Interviewer: The target is the glycerol uptake operon antiterminator from Eubacteriales: MESIIECLEANPIIAALPHTELLQQALHSSVNVVFLLSGSILTLQDIVNELKDRGKRVFVHIDLIDGLGKDLAAVDYLRYRIQVDGILSTKNNLLKYGKEIGLVTVQRLFLVDSRSFESGIKMVQSYDPDFVEVMPGIVPKAIAELKHKIPQPVIAGGMITSKQDIIQALGAGAVAVSTSKAELWEL

The starting minibinder is: DELKELARQLKKAPPEDRKQILNYLANRGLIKVDPGSDADEIIKAIEKIKSPSQRRQAMFFMRLLLRQ

Designer: Every structure and every effect on binding here is a computer prediction, not a measurement.

Interviewer: What does N23E do in the binder's helix 2?

Designer: The modelled interface holds level. Asparagine and glutamate both only graze the target's G171, so the starting design remains the current lead.

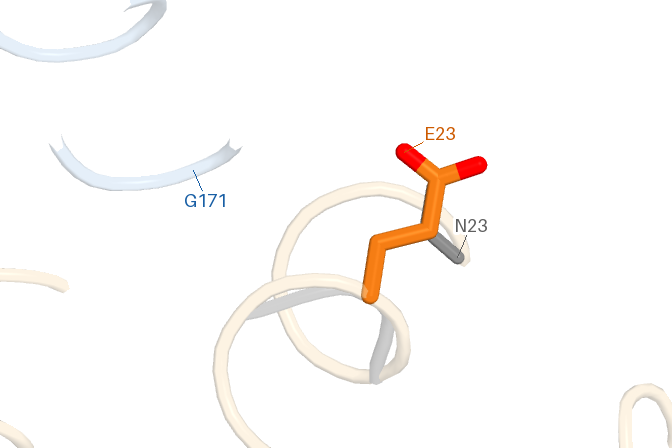
N23E is shown with target G171, with the old side chain gray, the new one orange and the target blue. These views use one predicted model apiece and draw its polar contacts as dashes; the description keeps to bonds found in a majority of the models.

Interviewer: And L65Y, in helix 4?

Designer: The modelled interface deteriorates sharply. Leucine rests against the target's I167, but the tyrosine cannot be placed reliably, so contacts offer no explanation.

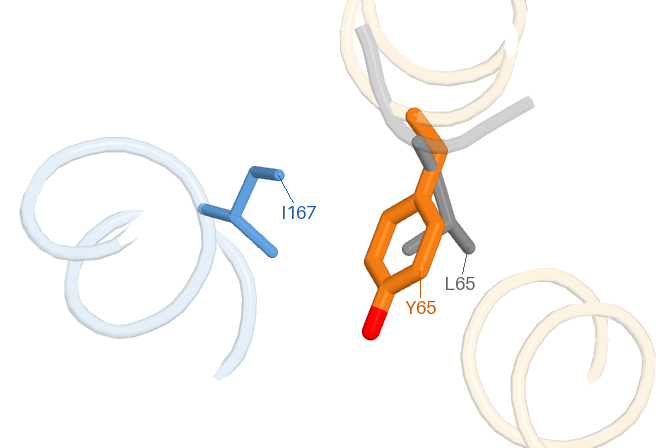
L65Y is shown with target I167.

Interviewer: What about S53D with F60Y, both in helix 4?

Designer: This variant also deteriorates greatly. Serine hydrogen-bonds to the target's E9, whereas aspartate brings a negative charge close to both E9 and E6. Phenylalanine lies against the target's P12, I13, L170 and L187; tyrosine gives up I13 and L170 and bonds to the L187 backbone. Charge repulsion, lost packing or both could be responsible.

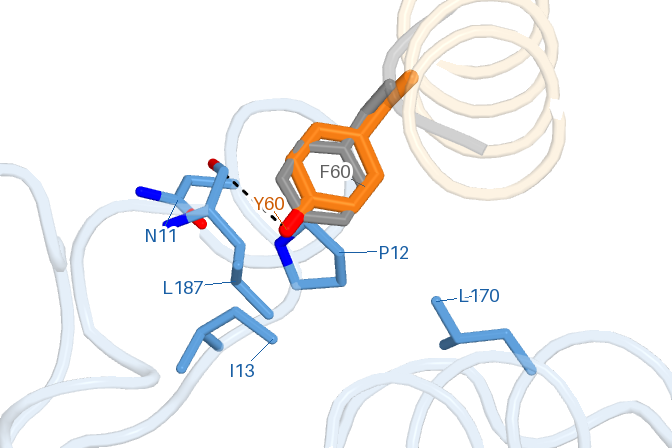
F60Y is shown among target P12, I13, L170 and L187.

Interviewer: How does L65R fare?

Designer: There is a large deterioration. Arginine still meets the target's I167, but binder N27 and Q54 lose their hydrogen bonds to target G171 and E9. A charged group may be a poor neighbour for isoleucine.

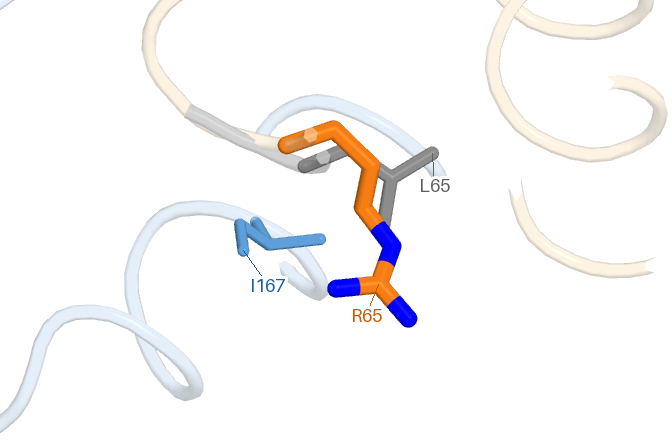
L65R appears beside target I167.

Interviewer: Suppose N23Q comes with F61Y, in helix 4?

Designer: The modelled interface deteriorates markedly. Phenylalanine covers the target's I167, L170 and G171, while tyrosine keeps only L170, and binder Q23 makes no lasting contact. The added hydroxyl may disturb a nonpolar patch, though neither swap is isolated.

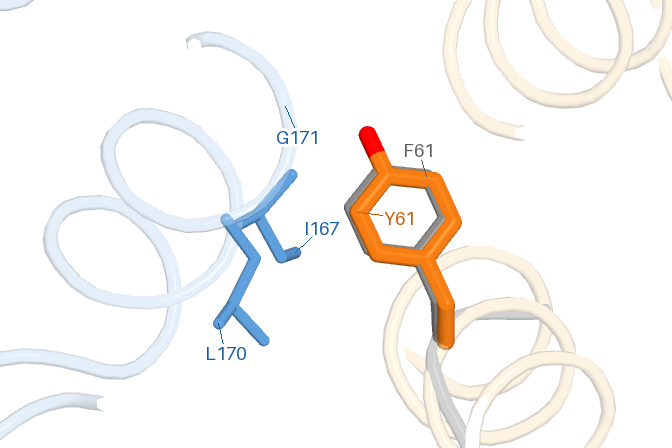
F61Y is shown with target I167, L170 and G171.

Interviewer: What happens with R28N, in helix 2?

Designer: The interface deteriorates. Arginine hydrogen-bonds to the target backbone at L170 and A174 and leans on G173. Asparagine, probably too short to reach them, merely brushes the target's K147.

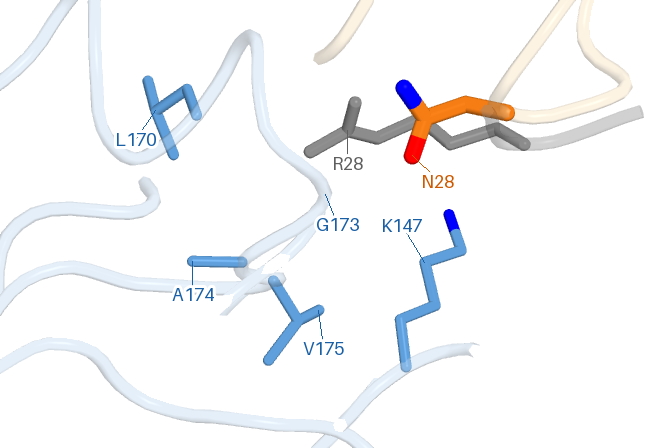
R28N is shown with target K147, L170, G173 and A174.

Interviewer: And R28Y?

Designer: Here the deterioration is severe. The prediction gives tyrosine no dependable position, so I cannot say what, if anything, replaces arginine's bonds.

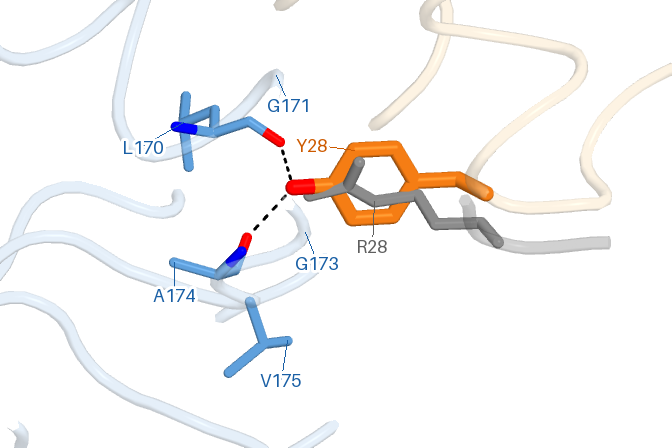
R28Y appears with target L170, G173 and A174.

Interviewer: What does F60W do?

Designer: It leaves the modelled interface about as good as before. Tryptophan keeps phenylalanine's partners and adds the target's I166, which binder L64 then loses. The larger ring seems to redistribute the packing, and it is not kept.

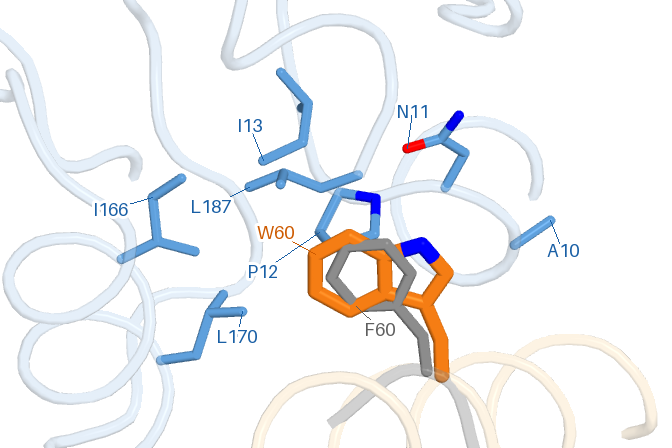
F60W is shown among target P12, I13, I166, L170 and L187.

Interviewer: How about Y24M in helix 2 with Q57H in helix 4?

Designer: Together they make the interface deteriorate sharply. Methionine retains tyrosine's contacts with the target's L170 and G171. Glutamine bonds to the target backbone at L8, E9 and V175, but histidine here holds only E9. Binder N27 and Q54 lose hydrogen bonds too, and this variant cannot apportion the blame.

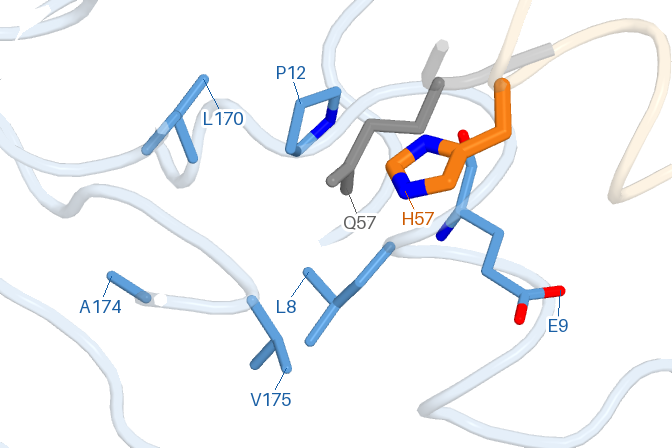
Q57H is shown with target L8, E9, P12 and V175.

Interviewer: And Q54H with L65M, both in helix 4?

Designer: Again the modelled interface deteriorates greatly. Histidine forfeits glutamine's hydrogen bond to the target's E9, while methionine still touches its I167. Helix 2 also loses contacts with target G171 and G173, so the effect may spread beyond the swapped sites.

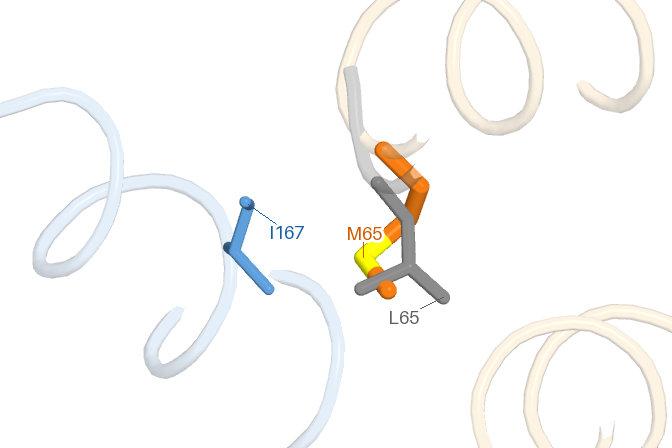
L65M appears beside target I167.

Interviewer: What if F60Y and L65R are combined?

Designer: A large deterioration follows. Tyrosine again loses the target's I13 and L170, arginine stays on I167, and helix 2 sheds contacts. L65R is very damaging alone, so tyrosine's share is unclear.

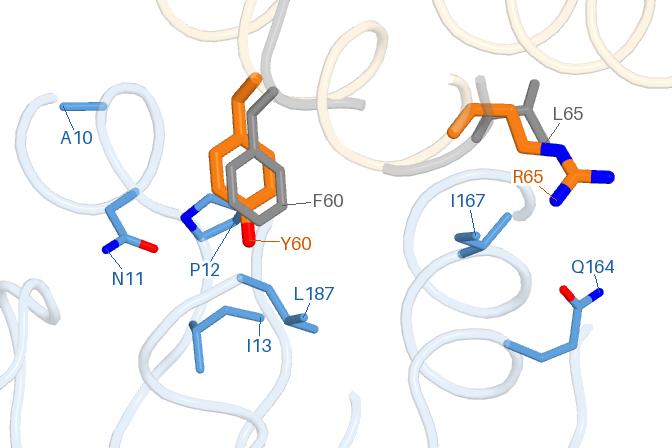
F60Y and L65R are shown with target P12, I13, I167 and L187.

Interviewer: What about N23S with N27Y, in helix 2?

Designer: The interface deteriorates steeply. N27 bonds to the backbone of target G171 and touches A172. Losing that might matter, but the placement of both new residues is too uncertain to tell.

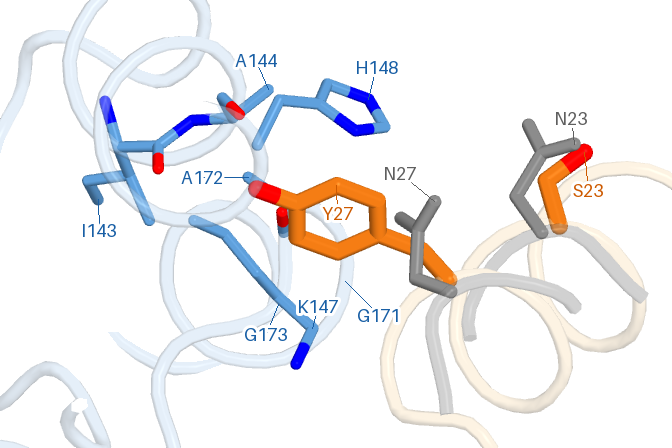
N27Y and N23S are overlaid on the earlier design's pose, with target K147, G171 and A172.

Interviewer: How does R28H fare?

Designer: The modelled interface improves, and this variant becomes the current lead. Histidine keeps the bond to the target's L170 backbone and the contact with G173, giving up the A174 bond. It may supply a donor with less flexibility than arginine and a better fit than asparagine or tyrosine, though no new contact explains the gain.

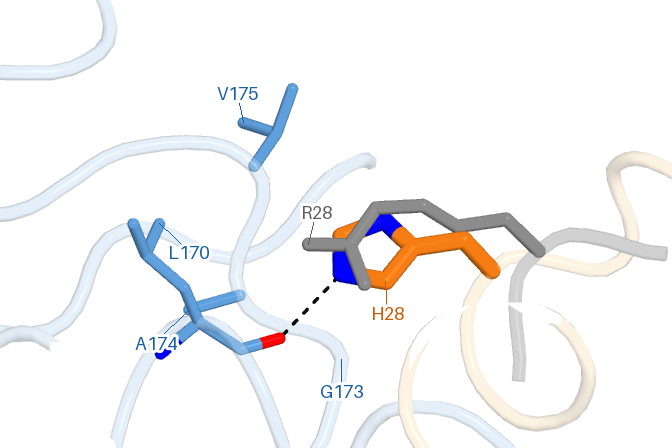
R28H is shown with target L170, G173 and A174.

Interviewer: On that lead, what do Q57H and R67E do in helix 4?

Designer: They improve the modelled interface, and both join R28H in the current lead. Histidine keeps the main-chain bond to the target's E9 and the bond to the V175 backbone, loses the L8 bond, and now also rests against V175. Binder position 67 only skims the target's K163 either way, although glutamate may suit that positive neighbour better. Neither swap can take sole credit, and the earlier pairing with Y24M suggests that the company H57 keeps matters.

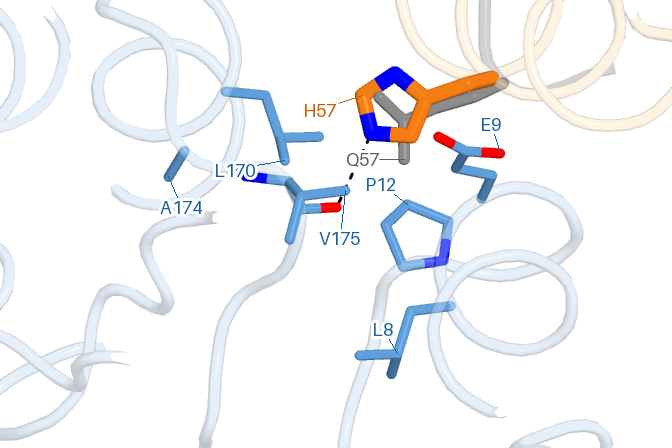
Q57H appears among target L8, E9, P12 and V175.

Interviewer: And K50P, in a loop, with S53T?

Designer: The interface is essentially unchanged, so neither is kept. Position 50 has no stable target contact before or after, and threonine reproduces serine's contacts with the target's E6 and E9. Binder Q54 regains its bond to E9, while binder R56 loses its salt bridge to target E2.

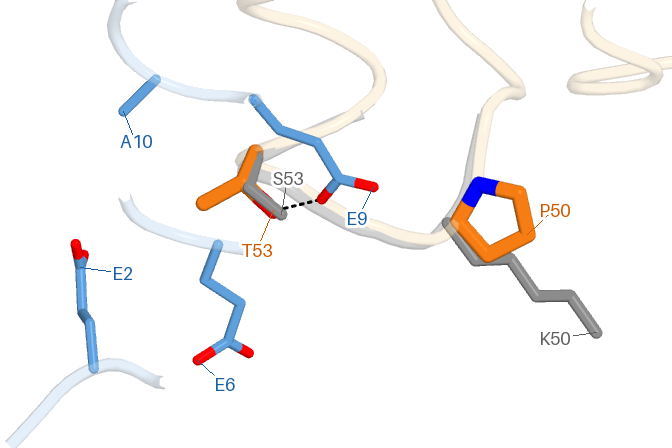
S53T and K50P are shown with target E2, E6 and E9.

Interviewer: What does F60K do?

Designer: The modelled interface comes out about even, and the current lead keeps phenylalanine. Lysine packs against only the target's P12 but hydrogen-bonds to the L187 backbone, which may offset the lost nonpolar contact.

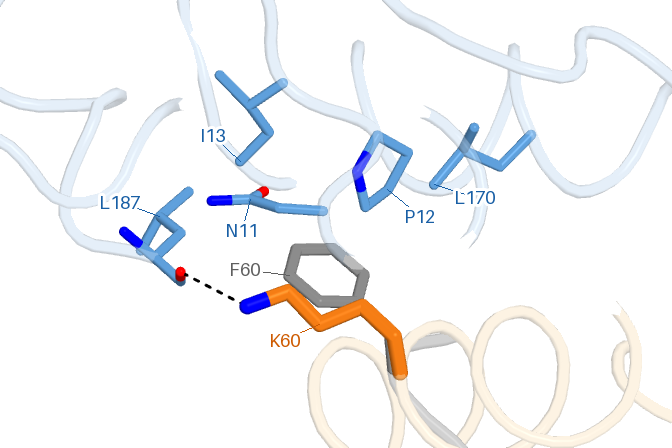
F60K is shown among target P12, I13, L170 and L187.

Interviewer: How about H57F?

Designer: That swap makes the interface deteriorate. Phenylalanine adds contact with the target's L170 but cannot make histidine's hydrogen bond to the V175 backbone. That bond appears to be worth more than the extra packing.

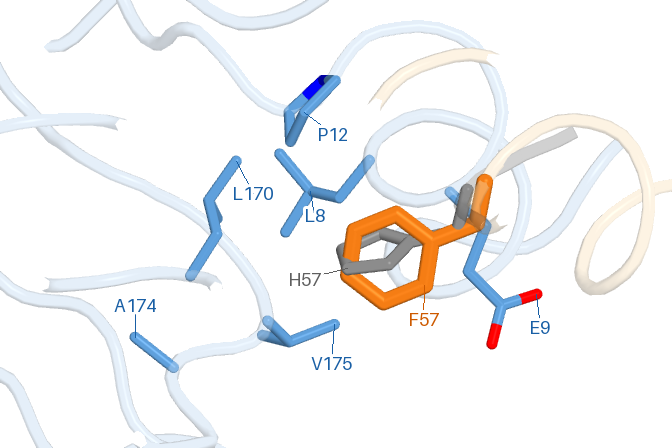
H57F is shown with target E9, P12, L170 and V175.

Interviewer: And Q54H with L64Y, in helix 4?

Designer: The modelled interface deteriorates heavily. Position 54 hardly reaches the target's E9 either way. Leucine nestles among the target's K163, I166, I167 and L187; tyrosine trades L187 for I13, and binder S53 comes off target E6. The bulkier ring may shift the helix, but the swaps are not separated.

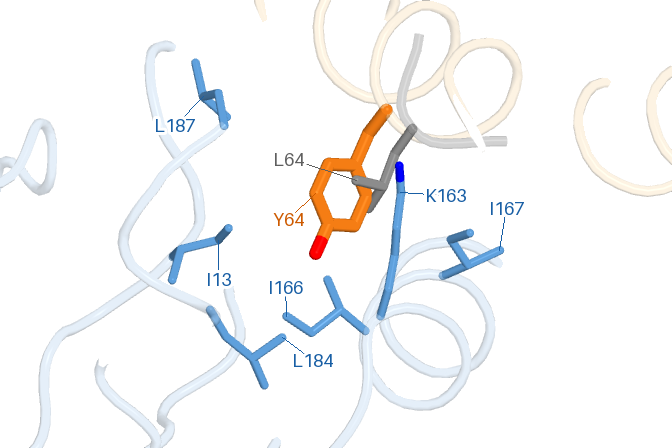
L64Y is shown among target I13, K163, I166, I167 and L187.

Interviewer: Which design comes out best overall?

Designer: The one carrying R28H, Q57H and R67E, whose modelled interface is confidently predicted and greatly improved over the start: DELKELARQLKKAPPEDRKQILNYLANHGLIKVDPGSDADEIIKAIEKIKSPSQRRHAMFFMRLLLEQ

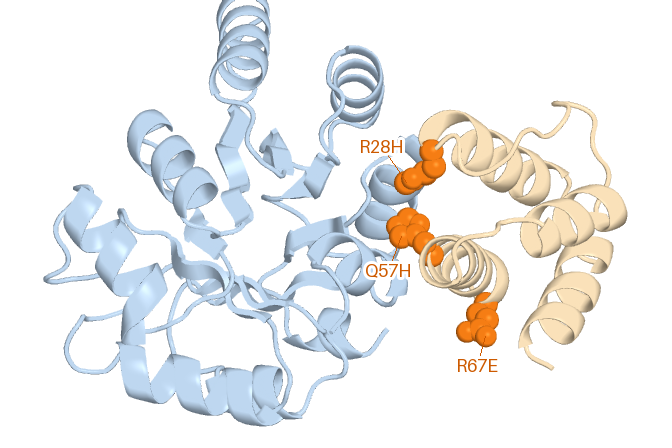
The final complex is shown with the target pale blue, the binder pale orange and the changed side chains H28, H57 and E67 as orange spheres.

Interviewer: So what does this target want from a binder?

Designer: The predictions favor nonpolar packing flanked by hydrogen bonds to the target's backbone. Binder F60, F61 and L64 cover the patch formed by target P12, I13, I166, I167, L170 and L187. Position 60 tolerates tryptophan or lysine, without gain.

For the backbone bonds, they favor asparagine at binder position 27 and histidine at 28 and 57, reaching target G171, L170 and V175 respectively, with H57 supported only alongside H28 and E67. Facing the target's acidic E2, E6 and E9, a small hydroxyl side chain fits at 53, and R56 supplies a salt bridge.

They disfavor asparagine or tyrosine at 28, phenylalanine at 57, and tyrosine or arginine in place of L65. Aspartate at 53 and tyrosine at 27, 60, 61 or 64 also look best avoided, though that evidence comes only from paired swaps.